The target is a Bacillales ribosomal protein eL8/eL30/eS12/Gadd45 domain-containing protein: MDKLYQLLGLAARAGKLVSGEEQVLRAIRSGRAFLVLISQDAAKNAAKKIADKCTYYQVPLSQAGSRRQLGRAVGKGERVVVAVVDPGFSRLMRNRIRVTDGGD

The starting design is a 70-residue minibinder: SSSRAERRERVLLLFLIQMLRFLAILIRMLERGRISEEQLREDAELLYDAVLEEMERAEEEEEEEEEEEQ

Co-folded model of the target and the binder:
Amino acid sequence: MDKLYQLLGLAARAGKLVSGEEQVLRAIRSGRAFLVLISQDAAKNAAKKIADKCTYYQVPLSQAGSRRQLGRAVGKGERVVVAVVDPGFSRLMRNRIRVTDGGD
Amino acid sequence: SSSRAERRERVLLLFLIQMLRFLAILIRMLERGRISEEQLREDAELLYDAVLEEMERAEEEEEEEEEEEQ
């Protein structure tokens, strides 16, 4: 069981996630995004656009599973990209990402 | 420099503030009918464990910094 996906589900129920390329880009530009998660199977042009904006606005970006896994975590169909719009949830999720990025 | 006890109190205070913020979020969800009491307990336990782990890591990092400065 992955605590990252449990935290994502909780954040989604709390109204602390946005999903979809356009909503995520708006959240990044407006300073509301504290963490962006993108599926490993995102199209290259969408992934580059998101990554460029995250770099410019200094928003953490990480890959997290397939679009099906992200969609299931947020209680929806497939989702390619989500933004966490809460600093508390973002901090907890980032701790899990560092652990699961899996250096020995 | 601060004493070790003062630093532990600061970390504990930050933990409490974080937990209060998360609990307020959960209570609003309960009041709006978005979760049940059982779901609230499960979500609170998840958040408590995650925040506690972060607090313990922060205390360990501060202890390491103090030892290096001595």

The target's site is mostly helical. It combines nonpolar L7, L10, A14, G88, F89, L92 and V99 with basic K3, R13, R91, R96 and R98 and polar Q6 and N95, while loops add K16 and D86. The binder meets it with two helices.

All structures and binding outcomes here are computed, with no measurements behind them. Each mutant is made from, and compared with, the best design so far, called the template. Substitutions are always in the binder.

## Mutant 1: L46M/E54R

On binder helix 2, L46 rests against target K3, Q6 and L7, and E54 forms a salt bridge with target R91. Is it correct to expect this mutant to outperform the template?

Result: Incorrect; it is predicted to underperform. M46 adds target L10, while R54 moves to target L92 and N95. Losing the salt bridge probably outweighs the added packing.

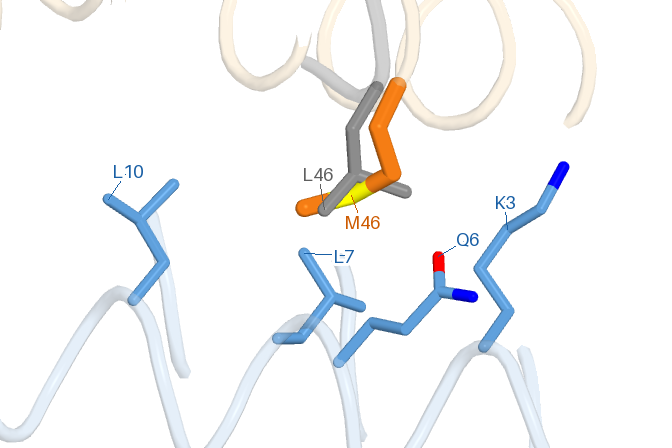
L46M with target K3, Q6, L7 and L10, showing the old side chain in gray, the new in orange and target residues in blue. These views use one predicted model apiece and draw its polar contacts as dashes; the text counts only contacts that most of the models share.

## Mutant 2: R21K/L47A

Binder R21, on helix 1, pairs with target D86 near the like charge of target K16. Binder L47, on helix 2, touches target L10. Is R21K/L47A deleterious to binding?

Result: Yes, the prediction is strongly deleterious. Neither new residue keeps a stable contact. Lysine may pair less well with D86, and alanine is probably too short to reach L10.

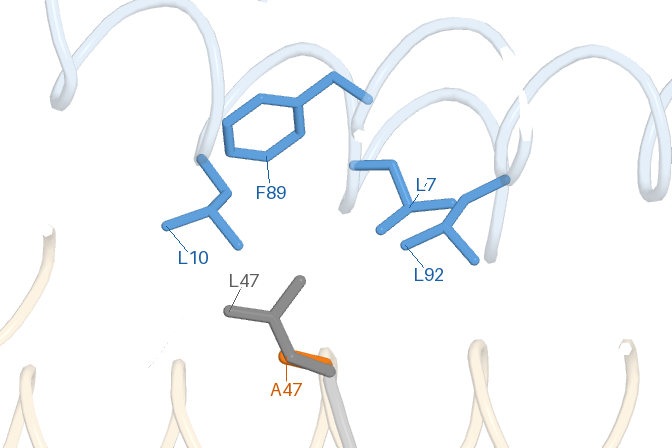
L47A with target L7, L10, F89 and L92.

## Mutant 3: F22Y/I25L/I35V/E54V

On binder helix 1, F22 lies against target G88, F89 and L92, and I25 grazes target A14, K16 and F89. Binder loop residue I35 brushes target R13, and binder E54 pairs with target R91. What happens to binding?

Result: It is predicted to go down. Y22 hydrogen-bonds to target D86 but keeps only F89 of its packing partners. L25 settles on A14, V35 changes little, and V54 loses the salt bridge. The new contacts apparently fail to repay these losses.

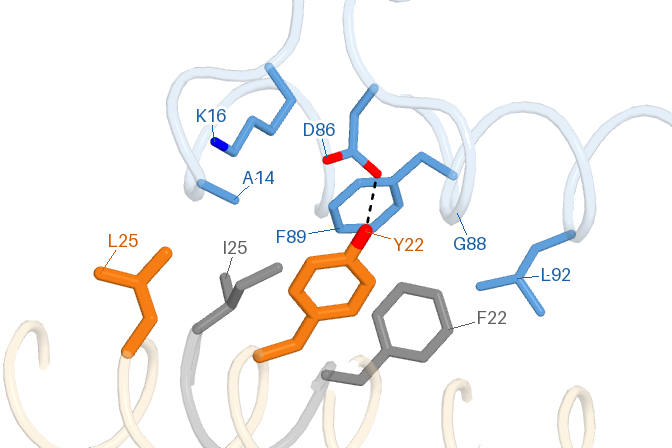
F22Y/I25L with target A14, K16, D86, G88, F89 and L92.

## Mutant 4: F22E/L46H

Binder F22 covers target G88, F89 and L92, while binder L46 covers target K3, Q6 and L7. Does F22E/L46H help, hurt or make no difference?

Result: It hurts predicted binding badly, and no reliable bound arrangement emerges. Putting polar groups against two largely nonpolar patches is a plausible cause.

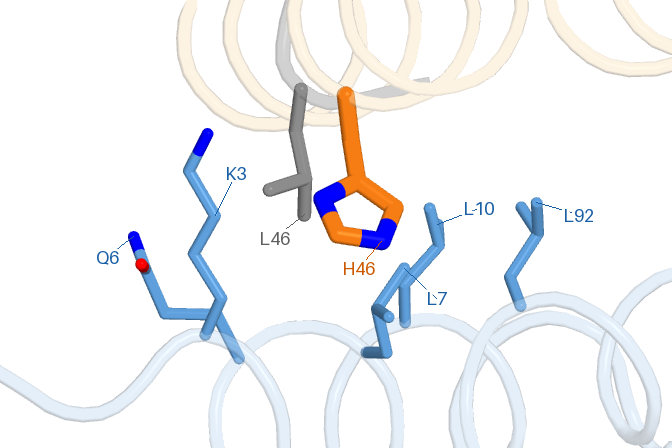
L46H, overlaid on the template's pose, with target K3, Q6, L7, L10 and L92.

## Mutant 5: D43V/E54L

Binder D43, on helix 2, touches target L10 and forms a salt bridge with target R13. Binder E54 pairs with target R91. Can this mutant out-bind the template?

Result: No, it is predicted to fall far short, and its placement is uncertain. Nonpolar side chains cannot replace either salt bridge, which probably matters on so basic a surface.

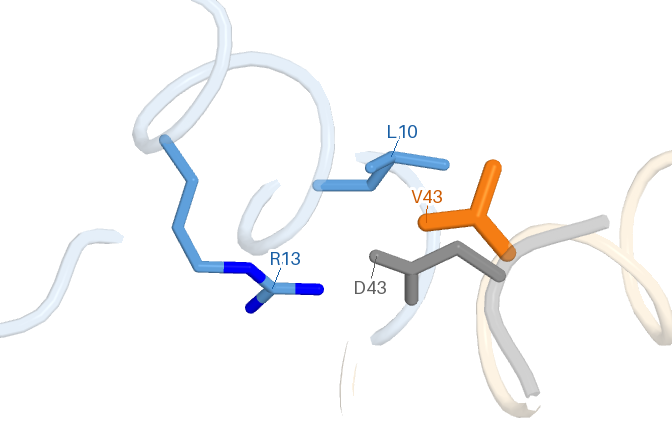
D43V, overlaid on the template's pose, with target L10 and R13.

## Mutant 6: D43N/L46F

Binder D43 meets target L10 and R13, and a turn away binder L46 meets target K3, Q6 and L7. Is it correct to say this mutant outperforms the template?

Result: Incorrect; its computed performance is far worse, with no dependable pose. Asparagine resembles aspartate in shape but lacks its charge, so a lost attraction to R13 is one explanation. This pair alone cannot separate that from L46F.

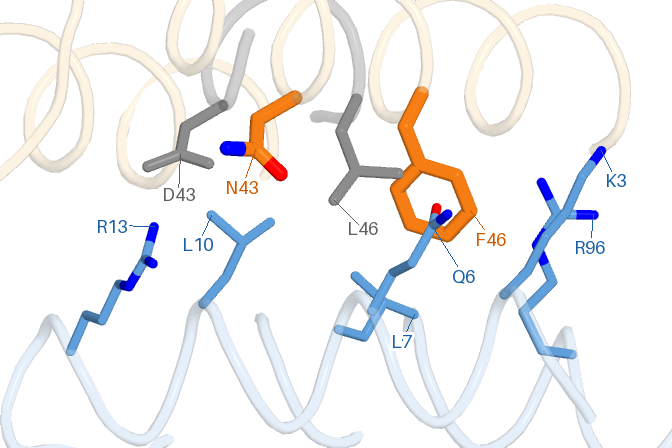
D43N/L46F with target K3, Q6, L7, L10 and R13.

## Mutant 7: Q18E/R21W

On binder helix 1, Q18 skims target R91 and R21 pairs with target D86. Is Q18E/R21W deleterious?

Result: Yes, predicted binding weakens. W21 finds no lasting partner, and E18 sits near target D86. The mutant seems to exchange an attraction to that aspartate for a repulsion.

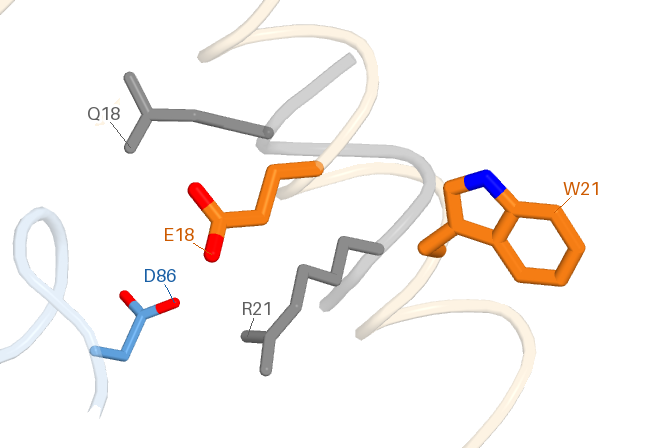
Q18E/R21W with target D86, the template overlaid on the mutant's pose.

## Mutant 8: L47F/E54K

Binder L47 leans on target L10, and binder E54 pairs with target R91. What happens to binding?

Result: It is expected to drop sharply, and the binder cannot be placed with confidence. Lysine would bring a positive charge toward R91, while phenylalanine may fit poorly in leucine's space.

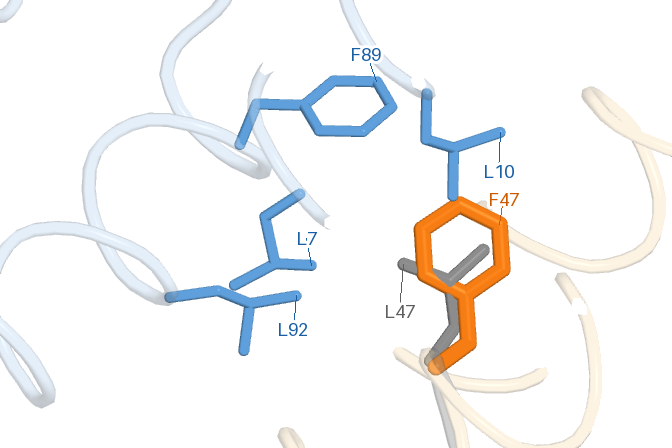
L47F with target L7, L10, F89 and L92.

## Mutant 9: L47F/R57G

Binder L47 contacts target L10, while binder R57, farther along helix 2, only grazes target N95. Is this pair helpful, harmful or neutral?

Result: Very harmful in the prediction, again without a trustworthy pose. E54 is intact this time, so suspicion of L47F grows, although glycine could also weaken the helix.

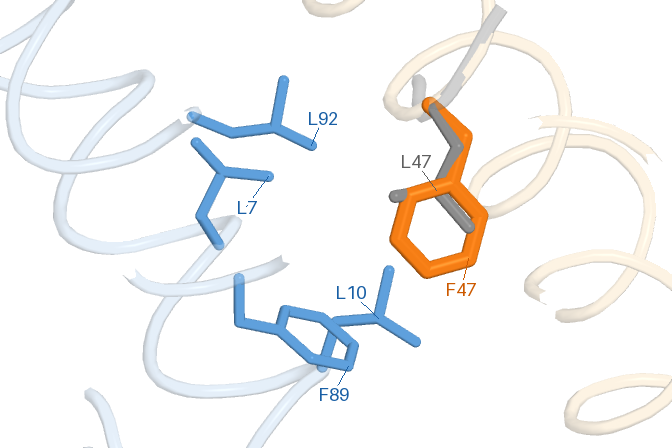
L47F beside target L7, L10, F89 and L92.

## Mutant 10: A50E/E60R

On binder helix 2, A50 touches target L92, and E60 has no regular partner. Can this mutant out-bind the template?

Result: Yes, it is predicted to, and it becomes the template. E50 keeps target L92, reaches L7 and forms a salt bridge with target R96, although binder E53 loses its bridge to target K3. R60 stays unengaged. The contacts suggest that glutamate supplies both packing and a complementary charge, but neither substitution is tested alone.

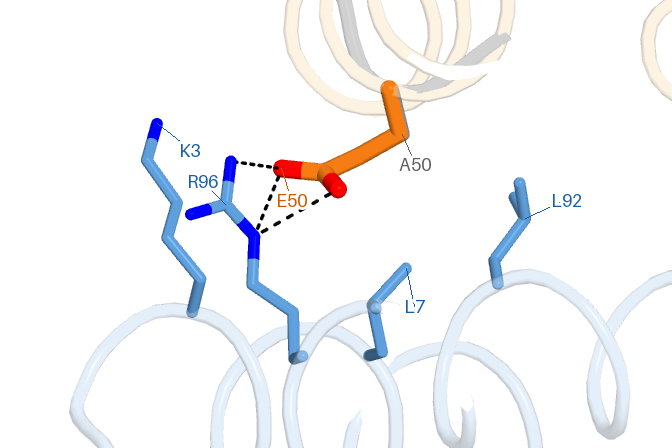
A50E with target K3, L7, L92 and R96.

## Mutant 11: F22L/E50R/E54G/E61I

Binder F22 covers target G88, F89 and L92. Binder E50 and E54 pair with target R96 and R91 respectively, while binder E61 has no stable contact. Is it correct to expect this mutant to beat the template?

Result: Incorrect; it is predicted to do far worse. L22 loses target L92, R50 approaches the like charge of target K3, and both salt bridges vanish. Poorer packing and mismatched charge probably act together.

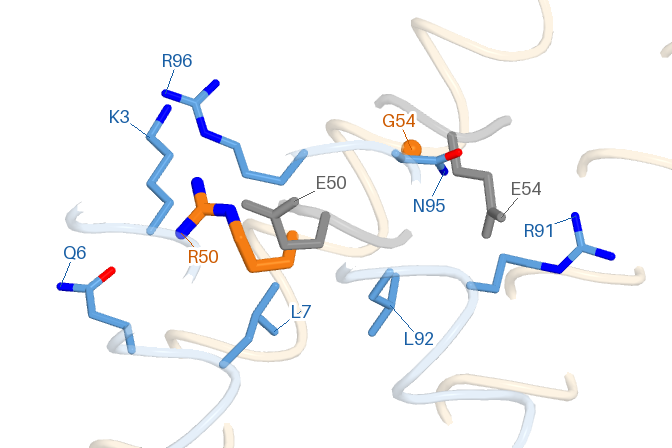
E50R/E54G with target K3, L7, R91, L92, N95 and R96.

## Mutant 12: Q18M/L47F

In this template, binder Q18 rests on target R91 and binder L47 on target L10. Is Q18M/L47F deleterious?

Result: Yes, predicted binding suffers severely. M18 only skims target G88 and R91, and F47 trades target L10 for L92. L47F has now fared badly with three different partners, suggesting that the ring is a poor fit here.

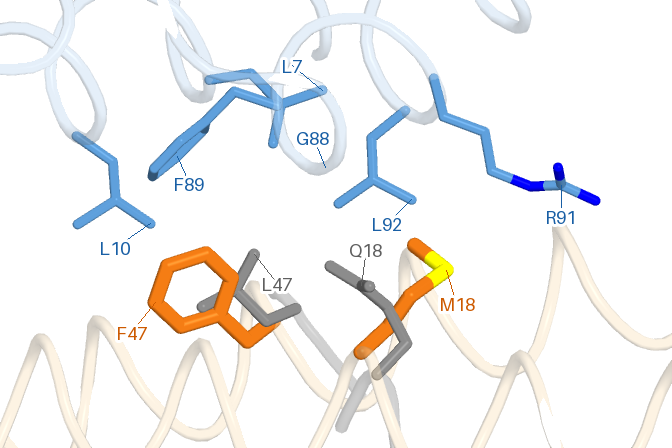
Q18M/L47F with target L7, L10, G88, F89, R91 and L92.

## Mutant 13: R34Q/L46F

Binder loop residue R34 lightly touches target R13, and binder L46 lies against target Q6 and L7. What happens to binding?

Result: It is predicted to go up, and both substitutions join the template. Their contacts are unchanged and do not readily explain the gain. Elsewhere, binder E54 gains packing against target L92 and N95, while some contacts lapse, including binder E53's bridge to target R96. Since F46 is accepted here, D43N looks the likelier culprit in mutant 6, though the templates differ.

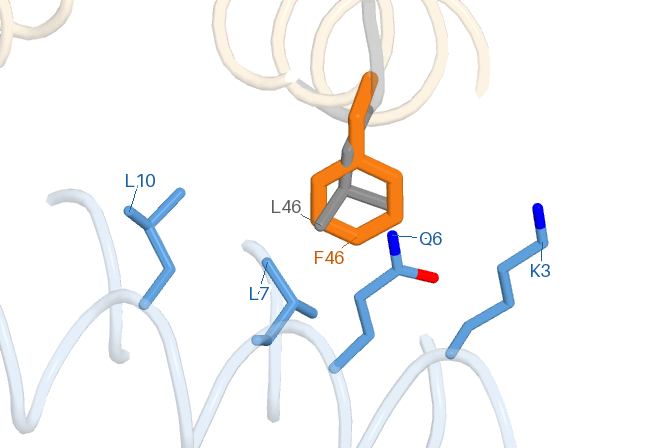
L46F with target K3, Q6, L7 and L10.

## Mutant 14: E9R/R21H/V51S/E53D

On binder helix 1, E9 has no stable contact and R21 pairs with target D86. On binder helix 2, V51 touches target L92, and E53 grazes target N95 and R96. Does this set help, hurt or change nothing?

Result: It helps predicted binding, and all four substitutions are carried forward. H21 rests against D86 and hydrogen-bonds to it. D53 hydrogen-bonds to N95 and forms a salt bridge with R96, perhaps because the shorter side chain positions its charge better. These contacts may outweigh S51's weaker touch on L92, while R9 remains unengaged.

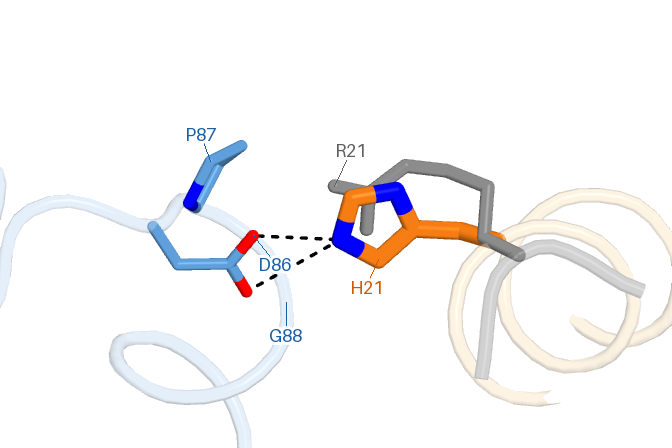
R21H with target D86, P87 and G88.

## Mutant 15: Q39E/E54V

On binder helix 2, Q39 brushes target R13, and E54 lies against target R91, L92 and N95. Can this mutant out-bind the template?

Result: No, it is predicted to fall far short. The binder adopts a different pose, with V54 against target A14 and E39 lacking a steady partner. Glutamate at 54 may help hold the original orientation.

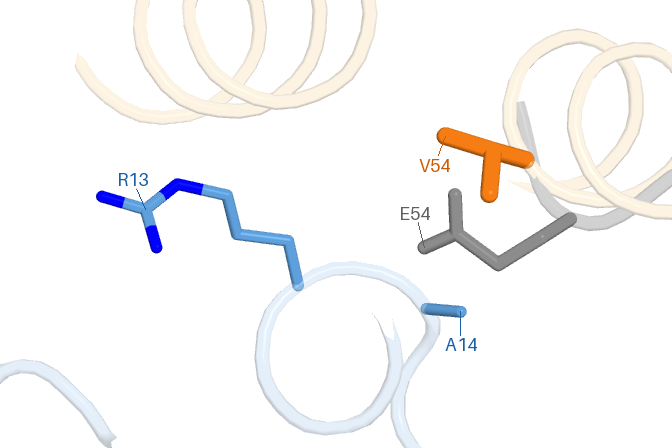
E54V with target R13 and A14, the template overlaid on the mutant's pose.

## Mutant 16: F46W/D53L

Binder F46 meets target Q6 and L7, while binder D53 bonds with target N95 and R96. Is it correct to say this mutant outperforms the template?

Result: Incorrect; its computed performance is far worse. W46 adds a hydrogen bond to target Q6 and reaches target L10, but L53 loses both polar interactions. That loss may dominate, although tryptophan could carry its own cost.

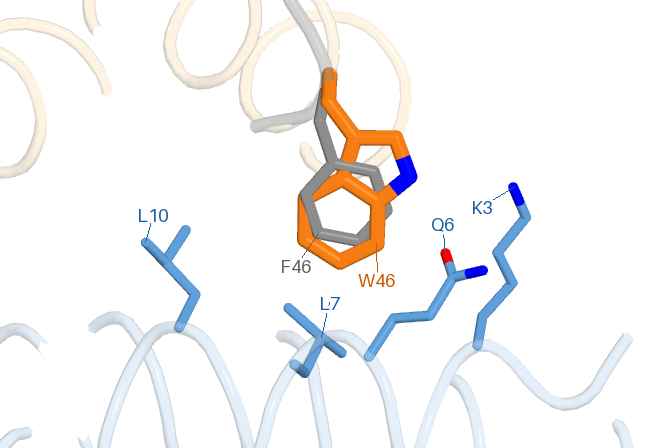
F46W with target K3, Q6, L7 and L10.

## What the target wants

The best design is mutant 14, which carries E9R/R21H/R34Q/L46F/A50E/V51S/E53D/E60R. Its interface is confidently modelled, and it is predicted to bind far better than the starting design.

Its sequence is: SSSRAERRRRVLLLFLIQMLHFLAILIRMLERGQISEEQLREDAEFLYDESLDEMERAEREEEEEEEEEQ

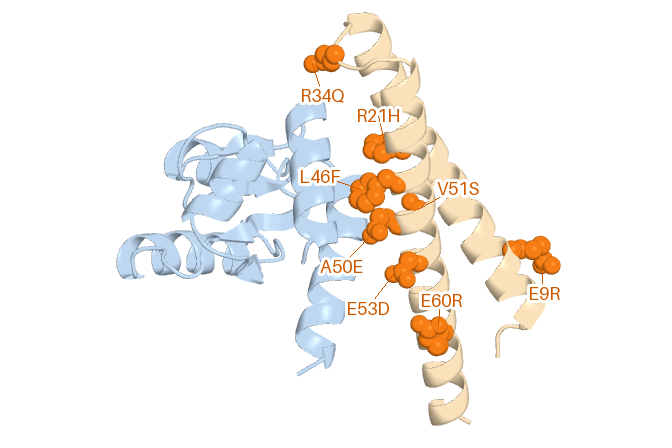
The final complex, with the target pale blue, the binder pale orange and side chains that differ from the start as orange spheres.

The predictions favor nonpolar packing supported by acidic side chains on binder helix 2. Because substitutions always come in groups, preferences at single positions are inferences. The packing comes from binder F22 on target G88, F89 and L92, binder M29 on target R13 and A14, binder F46 on target Q6 and L7, and binder L47 on target L10.

Among the binder's acids, D43 pairs with target R13, E50 and D53 with target R96, and E61 with target R98, while E54 lies across target R91, L92 and N95. Binder position 21 suits a hydrogen-bond donor that engages target D86, as histidine and arginine do.

The predictions disfavor designs that remove or reverse the binder's negative charges at 43, 50, 53 or 54, place an acid near target D86, replace binder F22, or exchange binder L47 for alanine or phenylalanine.